Biochemist: The target is the muscle M-line assembly protein unc-89, with this sequence: MSRFQKAPAKPAVGKGAPEPAAKKEQGKGEAPVFDVCLPPKQEVVELSGVDFKVKIKGTQPIEVKWTFDGEPLDIDNNVNLEYEVDEDAGEYKLIITEASLDSDSGIYRCIAKNDYGEVFSECDLLLEEMPEHVKQALSEFNKK

The starting minibinder is: NSSPSSLSAEIKAKIYDMIAEIIELLQEYRKAKEEGEDADEIKEEIKENFFELYKIIEKSKSSKFEDFLRKLLKKLQ

Backbone model:
Amino acid sequence: MSRFQKAPAKPAVGKGAPEPAAKKEQGKGEAPVFDVCLPPKQEVVELSGVDFKVKIKGTQPIEVKWTFDGEPLDIDNNVNLEYEVDEDAGEYKLIITEASLDSDSGIYRCIAKNDYGEVFSECDLLLEEMPEHVKQALSEFNKK
Amino acid sequence: NSSPSSLSAEIKAKIYDMIAEIIELLQEYRKAKEEGEDADEIKEEIKENFFELYKIIEKSKSSKFEDFLRKLLKKLQ
Repeated sequence: MSRFQKAPAKPAVGKGAPEPAAKKEQGKGEAPVFDVCLPPKQEVVELSGVDFKVKIKGTQPIEVKWTFDGEPLDIDNNVNLEYEVDEDAGEYKLIITEASLDSDSGIYRCIAKNDYGEVFSECDLLLEEMPEHVKQALSEFNKK
Repeated sequence: NSSPSSLSAEIKAKIYDMIAEIIELLQEYRKAKEEGEDADEIKEEIKENFFELYKIIEKSKSSKFEDFLRKLLKKLQ
């Protein structure tokens, strides 16, 4: 709230990011690094929420983007996505409110960049289908 | 006997069965409350099932079901 921006994508996790070759000092800055990376894989039951949480350190400003299967995520125009940023702690959390088997399984990547380098971390989200009786119970409950 | 590295199909099926039962009990609880009936036994049964389910998930060290249960309960509110 105090940052006035409500859902800018800024964040980050690091796993296997290709970093530029040894950082060239152009000043006193540091390339981004992930203190907390995305897990390489998450297995989640369909319809549940999914959190992708990262923590990033590095010289500000740090630009962060999120992609799904290589395509930029449009967080602001997707009601199924929420985005939480704590800039002071360098913590960023992308949330899928209700994961869909048809559209949300795949590779989520966080890319962090500043003037001194670029890194990324990614997670393969694997969705498991619920048994039919669980889906039916949920459907009946949610109907009222 | 048991596969030490993955959640057994038997345990997974039990978790799903208990989840479905808890959801059905929650629906019964809500209906009893709306009809002015005594729902205390249903409420206690929900608590007992939830406690047992949590123990099974924790003992199996299945963080995926623990997270699923938490998010599922949020959706049932």

Structural biologist: All structures and effects on binding here are predicted by a model, with none measured in an assay.

Biochemist: What does Q27I do in the binder's first helix?

Structural biologist: It ranks better and becomes the template. Gln27 only grazes the target's Glu140 and Phe141, whereas isoleucine rests against both. A branched hydrocarbon probably suits the aromatic ring and the glutamate's nonpolar stem better than an amide does.

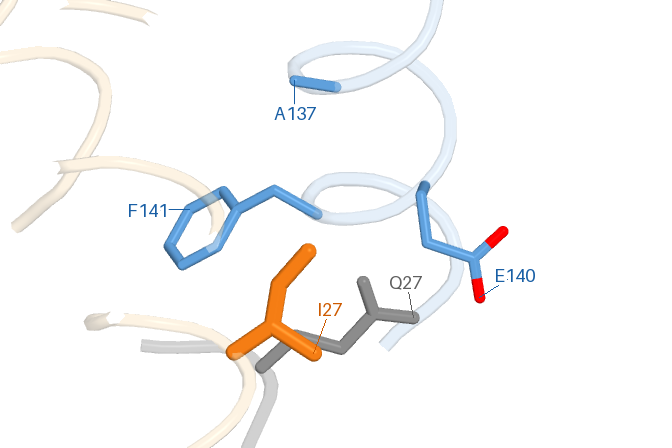
Q27I beside the target's Ala137, Glu140 and Phe141, with the old side chain gray, the new one orange and target residues blue. The close-ups each come from a single predicted structure, whose polar contacts are dashed; the text goes by what most predictions agree on, which may be fewer bonds.

Biochemist: And I23K, a turn earlier?

Structural biologist: That candidate ranks far worse. Ile23 nestles against the target's Ala137, Leu138 and Phe141, and with lysine the model cannot place the binder reliably. Burying a charge among these nonpolar residues is the likely cost.

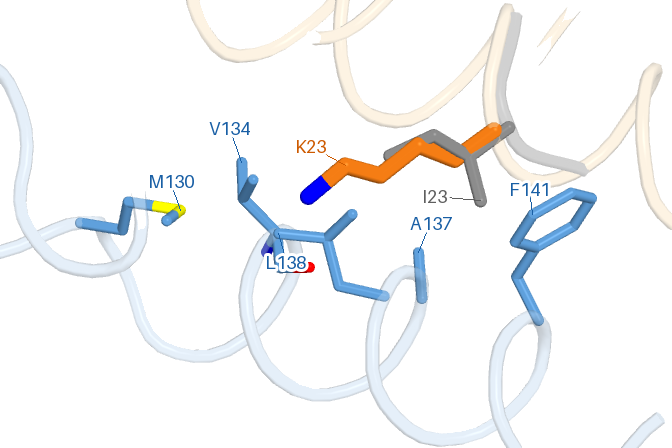
I23K laid onto the template's pose, with the target's Met130, Val134, Ala137, Leu138 and Phe141.

Biochemist: What about E24Y+K64E?

Structural biologist: The pair ranks better and is carried forward. In helix 1, Glu24 has no lasting partner, but Tyr24 lies against the target's Ala137 and Glu140. In the loop before helix 3, Lys64 touches the target's Glu43 and forms a salt bridge with Glu128. Glu64 instead meets Val44 and Val45, hydrogen bonding to the Val45 backbone and, through its own backbone, to Ser48.

The binder's Asp67 also gains a hydrogen bond to the target's Gly49 backbone, while its Tyr16 loses one to Glu128. Either substitution could account for the improvement.

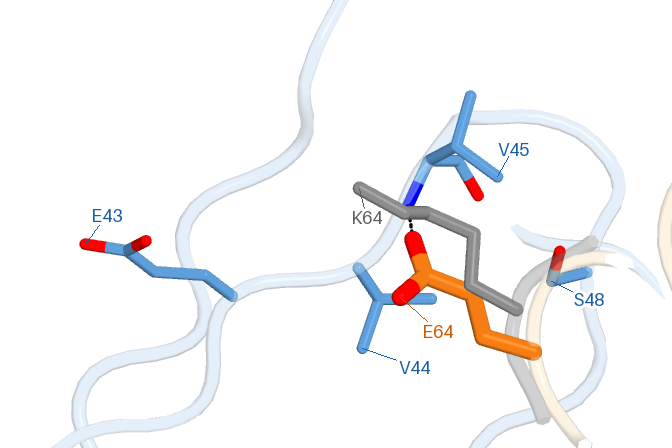
K64E near the target's Glu43, Val44, Val45 and Ser48, with the old binder laid onto the new pose.

Biochemist: How does K59D fare, in helix 2?

Structural biologist: It ranks better, giving a new template. Neither side chain keeps contact with the target, though the binder's Leu72 now reaches the target's Met130. Less positive charge might suit this glutamate-rich site, but the contacts offer no direct explanation.

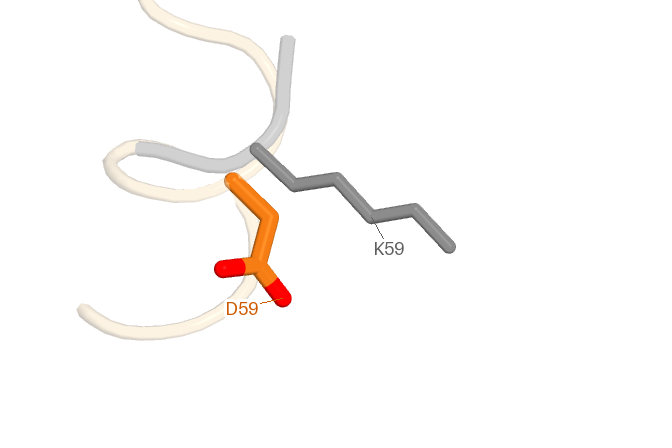
K59D, with no target residue close enough to be drawn.

Biochemist: Back in helix 1, what happens with Y16H?

Structural biologist: It ranks far worse. Tyr16 covers the target's Met130, Pro131 and Val134, but histidine holds no contact and the binder sits differently. The smaller, more polar ring seems a poor match for that hydrophobic patch.

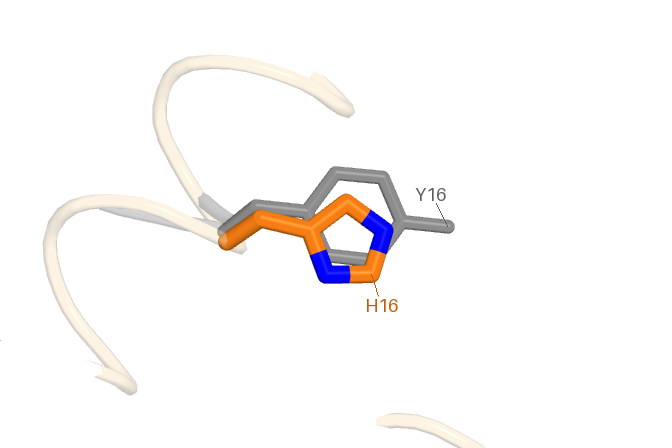
Y16H, with the old binder laid onto the new pose and no target residue close enough to be drawn.

Biochemist: And Y16L?

Structural biologist: Leucine also ranks far worse, leaving the binding pose uncertain. Hydrophobicity alone appears insufficient, so the patch may need the reach and flat face of a six-membered aromatic ring.

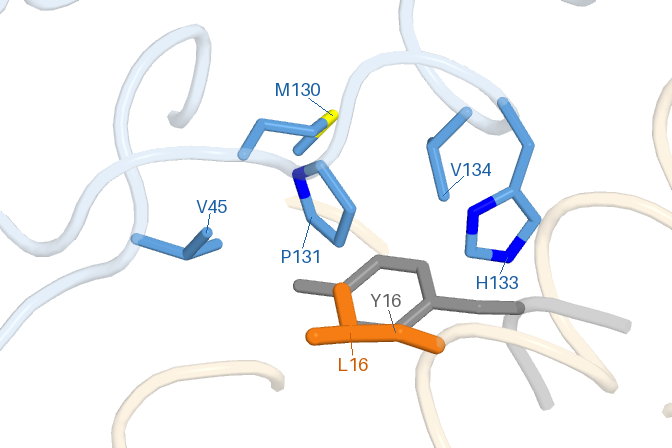
Y16L with the target's Val45, Met130, Pro131, His133 and Val134.

Biochemist: What about reversing a charge with K12D?

Structural biologist: The candidate ranks far worse. Lys12, in helix 1, forms a salt bridge with the target's Glu128, while aspartate finds no partner and would probably be repelled. The binder's Glu64 also loses its hold on the target's Val44 and Val45.

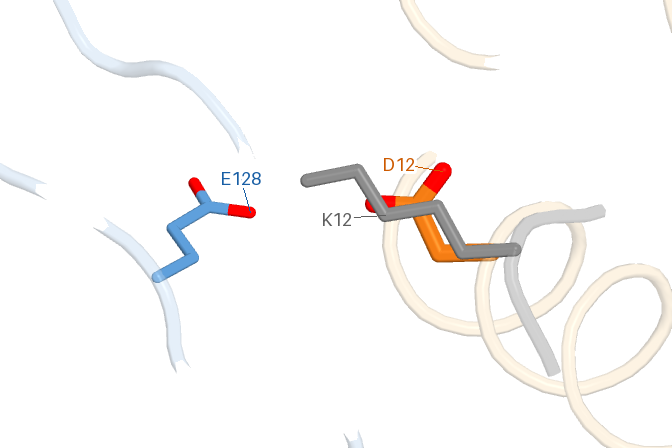
K12D and the target's Glu128.

Biochemist: How does D17F compare?

Structural biologist: It ranks far worse than the template. Asp17 on helix 1 hydrogen bonds to the target's His133. Phenylalanine cannot make that bond, which may be why no dependable pose emerges.

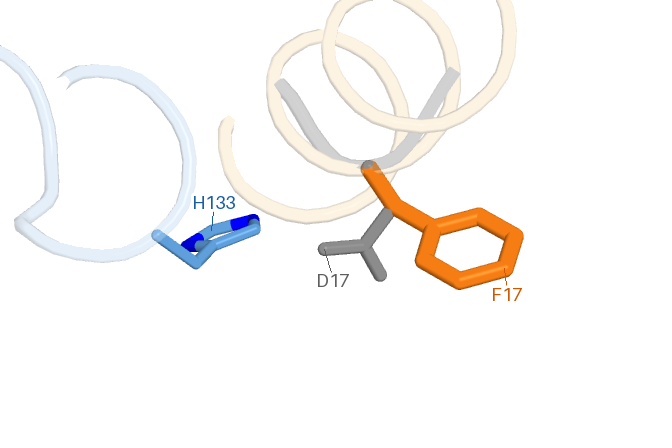
D17F laid onto the template's pose, beside the target's His133.

Biochemist: And S5A+D67N?

Structural biologist: Together they rank far worse. Position 5, in the binder's opening loop, has no stable contact either way, and Asn67 in helix 3 keeps the hydrogen bond to the target's Gly49 backbone. Elsewhere, the binder's Tyr16 loses the target's Met130, and its Glu64 loosens from Val45 and Ser48. Contacts at the substituted positions don't explain the drop.

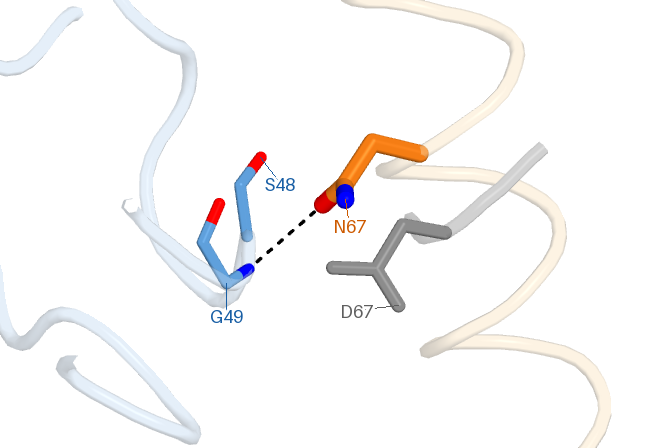
D67N next to the target's Ser48 and Gly49.

Biochemist: What do larger side chains do in A20L+I27W?

Structural biologist: This candidate ranks worse. In helix 1, Ala20 fits against the target's Val134, whereas leucine only brushes His133, Val134 and Ala137. Trp27 keeps the target's Glu140 and Phe141 and adds Lys144. Despite some gains elsewhere, the binder's Asp17 and Glu64 lose their hydrogen bonds to His133 and Val45. The bulk may shift the helix, but neither substitution can be singled out.

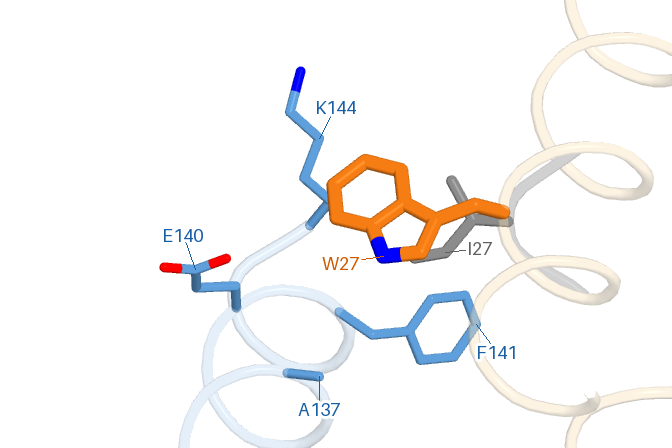
I27W with the target's Ala137, Glu140, Phe141 and Lys144, the old binder laid onto the new pose.

Biochemist: How about K14R+Y16F?

Structural biologist: The combination ranks worse. Position 14 in helix 1 has no regular partner before or after. Phe16 retains tyrosine's hydrophobic contacts and adds the target's Val45, but the binder's Leu72 loses the target's Leu47 and Met130. That loss may matter, though which substitution causes it is unclear.

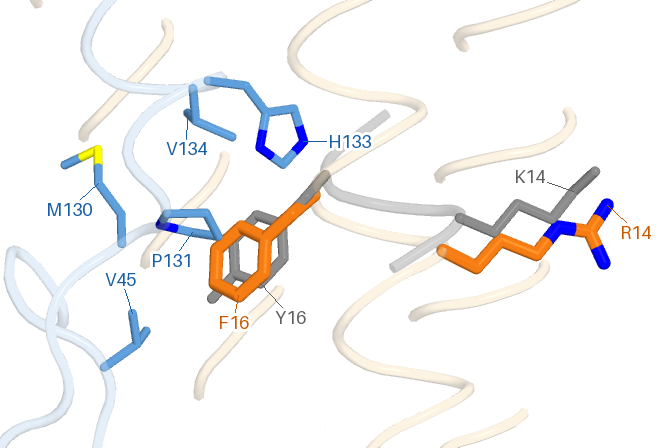
Y16F and K14R, with the target's Val45, Met130, Pro131, His133 and Val134.

Biochemist: What does D17Y give?

Structural biologist: It ranks far worse, without a trustworthy pose. Tyrosine's hydroxyl can hydrogen bond, yet it fails as phenylalanine does. I infer that the target's His133 favors a short, acidic partner over a bulky ring.

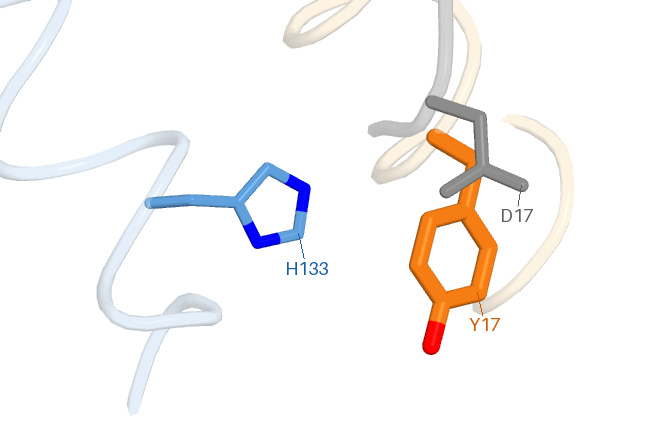
D17Y beside the target's His133.

Biochemist: And trimming a side chain with I27V?

Structural biologist: Valine ranks worse. It still touches the target's Glu140 and Phe141, but the binder's Leu72 slips off the target's Met130. Isoleucine's extra carbon probably fills the space more snugly.

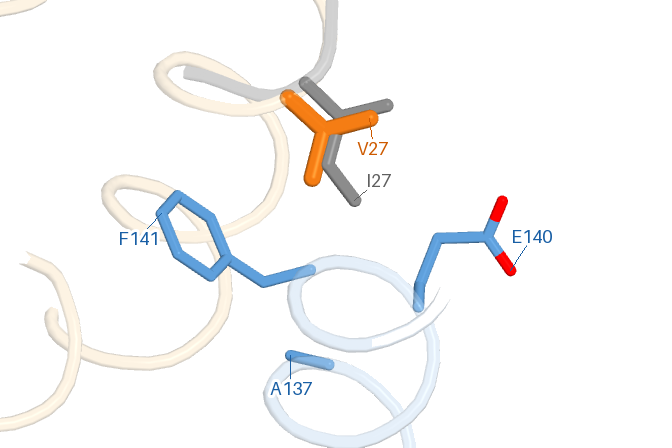
I27V with the target's Ala137, Glu140 and Phe141.

Biochemist: What comes of E64Y+F68H?

Structural biologist: That pair ranks far worse. Tyr64 gives up glutamate's hydrogen bonds and merely skims the target's Glu43. In helix 3, Phe68 lies against the target's Val45, Leu47 and Met130, but histidine meets only Ser48. The binder's Asp67 and Lys71 also lose hydrogen bonds to the target's Gly49 and Thr97 backbones. This side of the interface seems to loosen, and either substitution could be responsible.

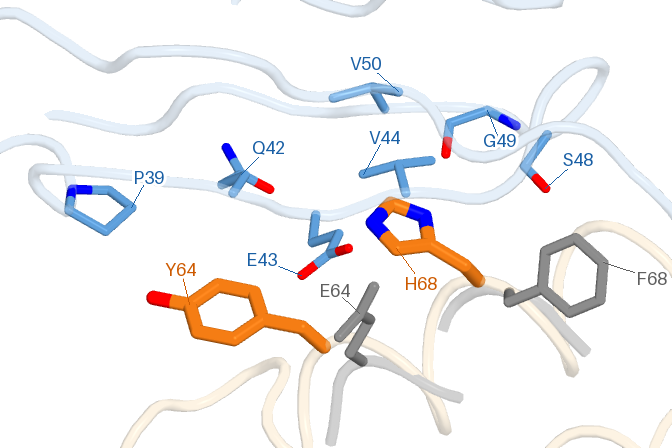
F68H and E64Y with the target's Pro39, Gln42, Glu43, Val44, Ser48, Gly49 and Val50, the old binder laid onto the new pose.

Biochemist: And A20W+E64F?

Structural biologist: It ranks far worse, and the binder's placement becomes unreliable. Tryptophan might crowd the target's Val134, while phenylalanine lacks the carboxylate that bonds to the target's Val45 backbone. Their effects cannot be separated.

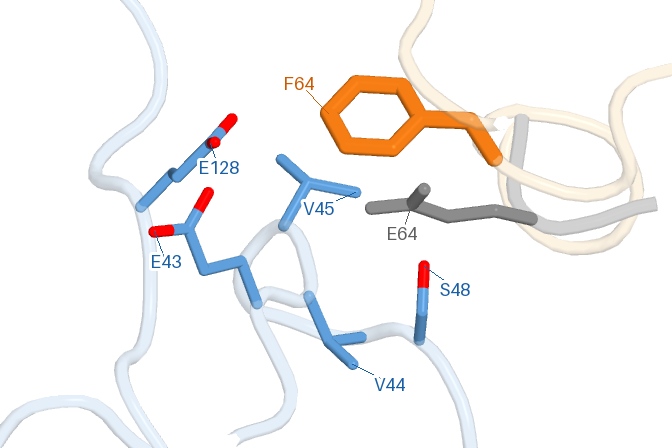
E64F laid onto the template's pose, with the target's Glu43, Val44, Val45, Ser48 and Glu128.

Biochemist: What about A20F alone?

Structural biologist: It ranks about the same, so the template stays. Phe20 spreads beyond the target's Val134 to His133 and Ala137, and the binder's Tyr16 regains its hydrogen bond to Glu128. However, the binder's Asp17 and Glu64 lose their bonds to His133 and Val45. A large residue can evidently fit, with gains and losses apparently cancelling.

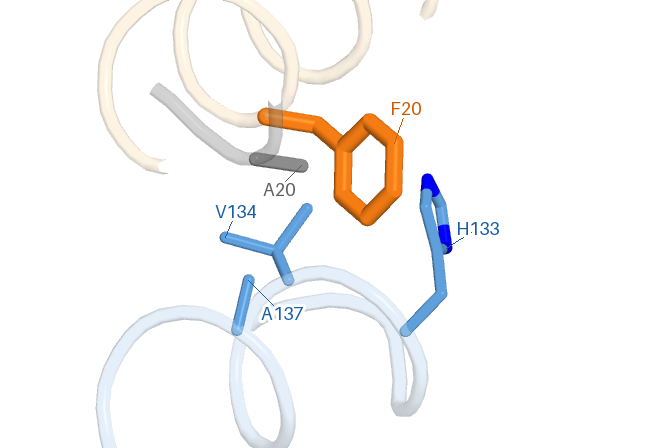
A20F with the target's His133, Val134 and Ala137.

Biochemist: How does F68W do?

Structural biologist: Tryptophan ranks far worse. It keeps the target's Met130 and hydrogen bonds to Ser48, but gives up Val45 and Leu47. The binder's Glu64 also loses its hydrogen bonds to the target's Val45 and Ser48. The larger ring probably fits this hydrophobic spot poorly and disturbs the neighboring loop.

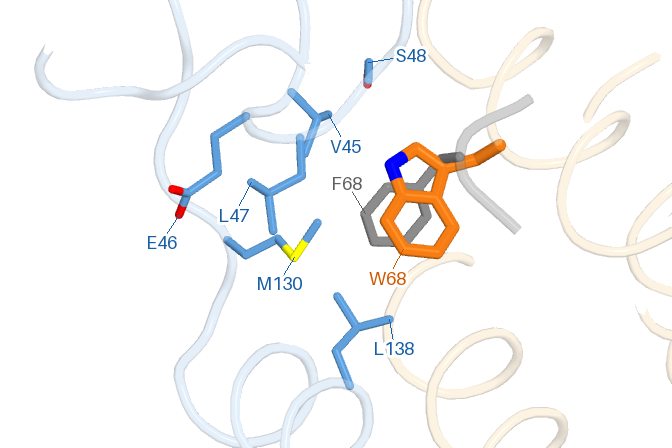
F68W with the target's Val45, Glu46, Leu47, Ser48, Met130 and Leu138.

Biochemist: And Y16F+K31D?

Structural biologist: This candidate ranks better and becomes the template. Phe16 keeps the target's Met130, Pro131 and Val134 and adds Val45 and Glu128. Position 31 in helix 1 has no persistent contact as either residue. The binder's Glu64 now bonds to the target's Val45 backbone to backbone, though it sits near the like-charged Glu43.

Since Y16F ranks worse alongside K14R, the accompanying substitution matters. Reduced positive charge may help, but neither change is tested alone.

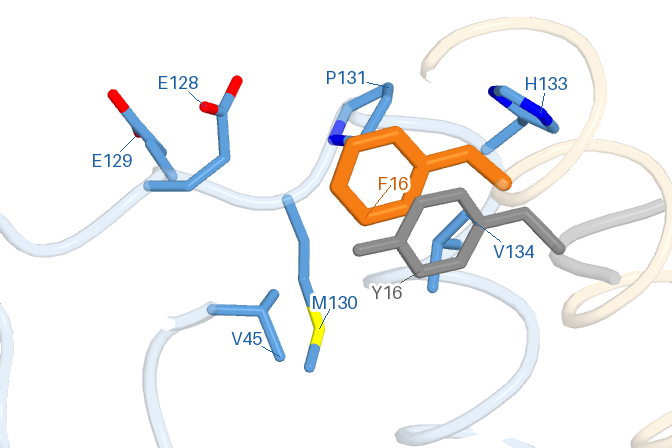
Y16F with the target's Val45, Glu128, Glu129, Met130, Pro131, His133 and Val134.

Biochemist: Which design is best overall?

Structural biologist: That last one, Y16F+E24Y+Q27I+K31D+K59D+K64E, ranks far better than the start and has a confidently predicted interface. Its sequence is: NSSPSSLSAEIKAKIFDMIAEIIYLLIEYRDAKEEGEDADEIKEEIKENFFELYKIIEDSKSSEFEDFLRKLLKKLQ

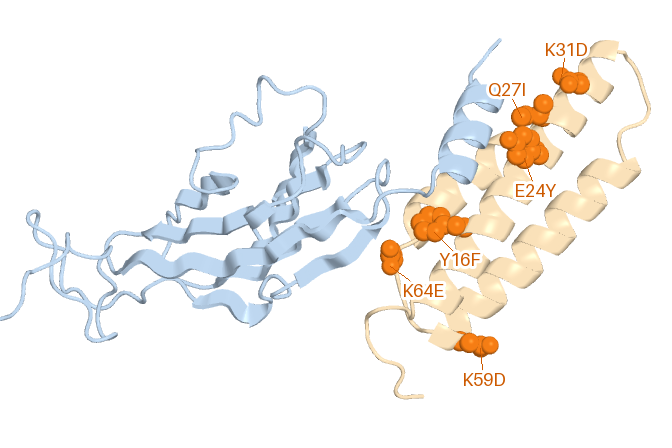
The final complex, with the target pale blue, the binder pale orange and side chains that differ from the start as orange spheres.

Biochemist: So what does this target want from a binder?

Structural biologist: The predictions favor a hydrophobic face on helix 1: phenylalanine or tyrosine at 16 over the target's Met130, Pro131 and Val134, Ile23 against Ala137, Leu138 and Phe141, and Ile27 beside Glu140 and Phe141. The binder's position 20 accepts alanine or phenylalanine. From helix 3, Phe68 covers the target's Val45 and Met130.

Around that core, they favor the binder's Lys12 paired with the target's Glu128, and Asp17 with His133. The binder's Tyr24, Glu64 and Asp67 belong to the best design, though their individual value is unresolved. Replacing lysine with aspartate away from the interface may also help, as it does at position 59.

The models argue against giving the binder an acid at 12, histidine or leucine at 16, aromatic rings at 17, lysine at 23, valine at 27 or tryptophan at 68.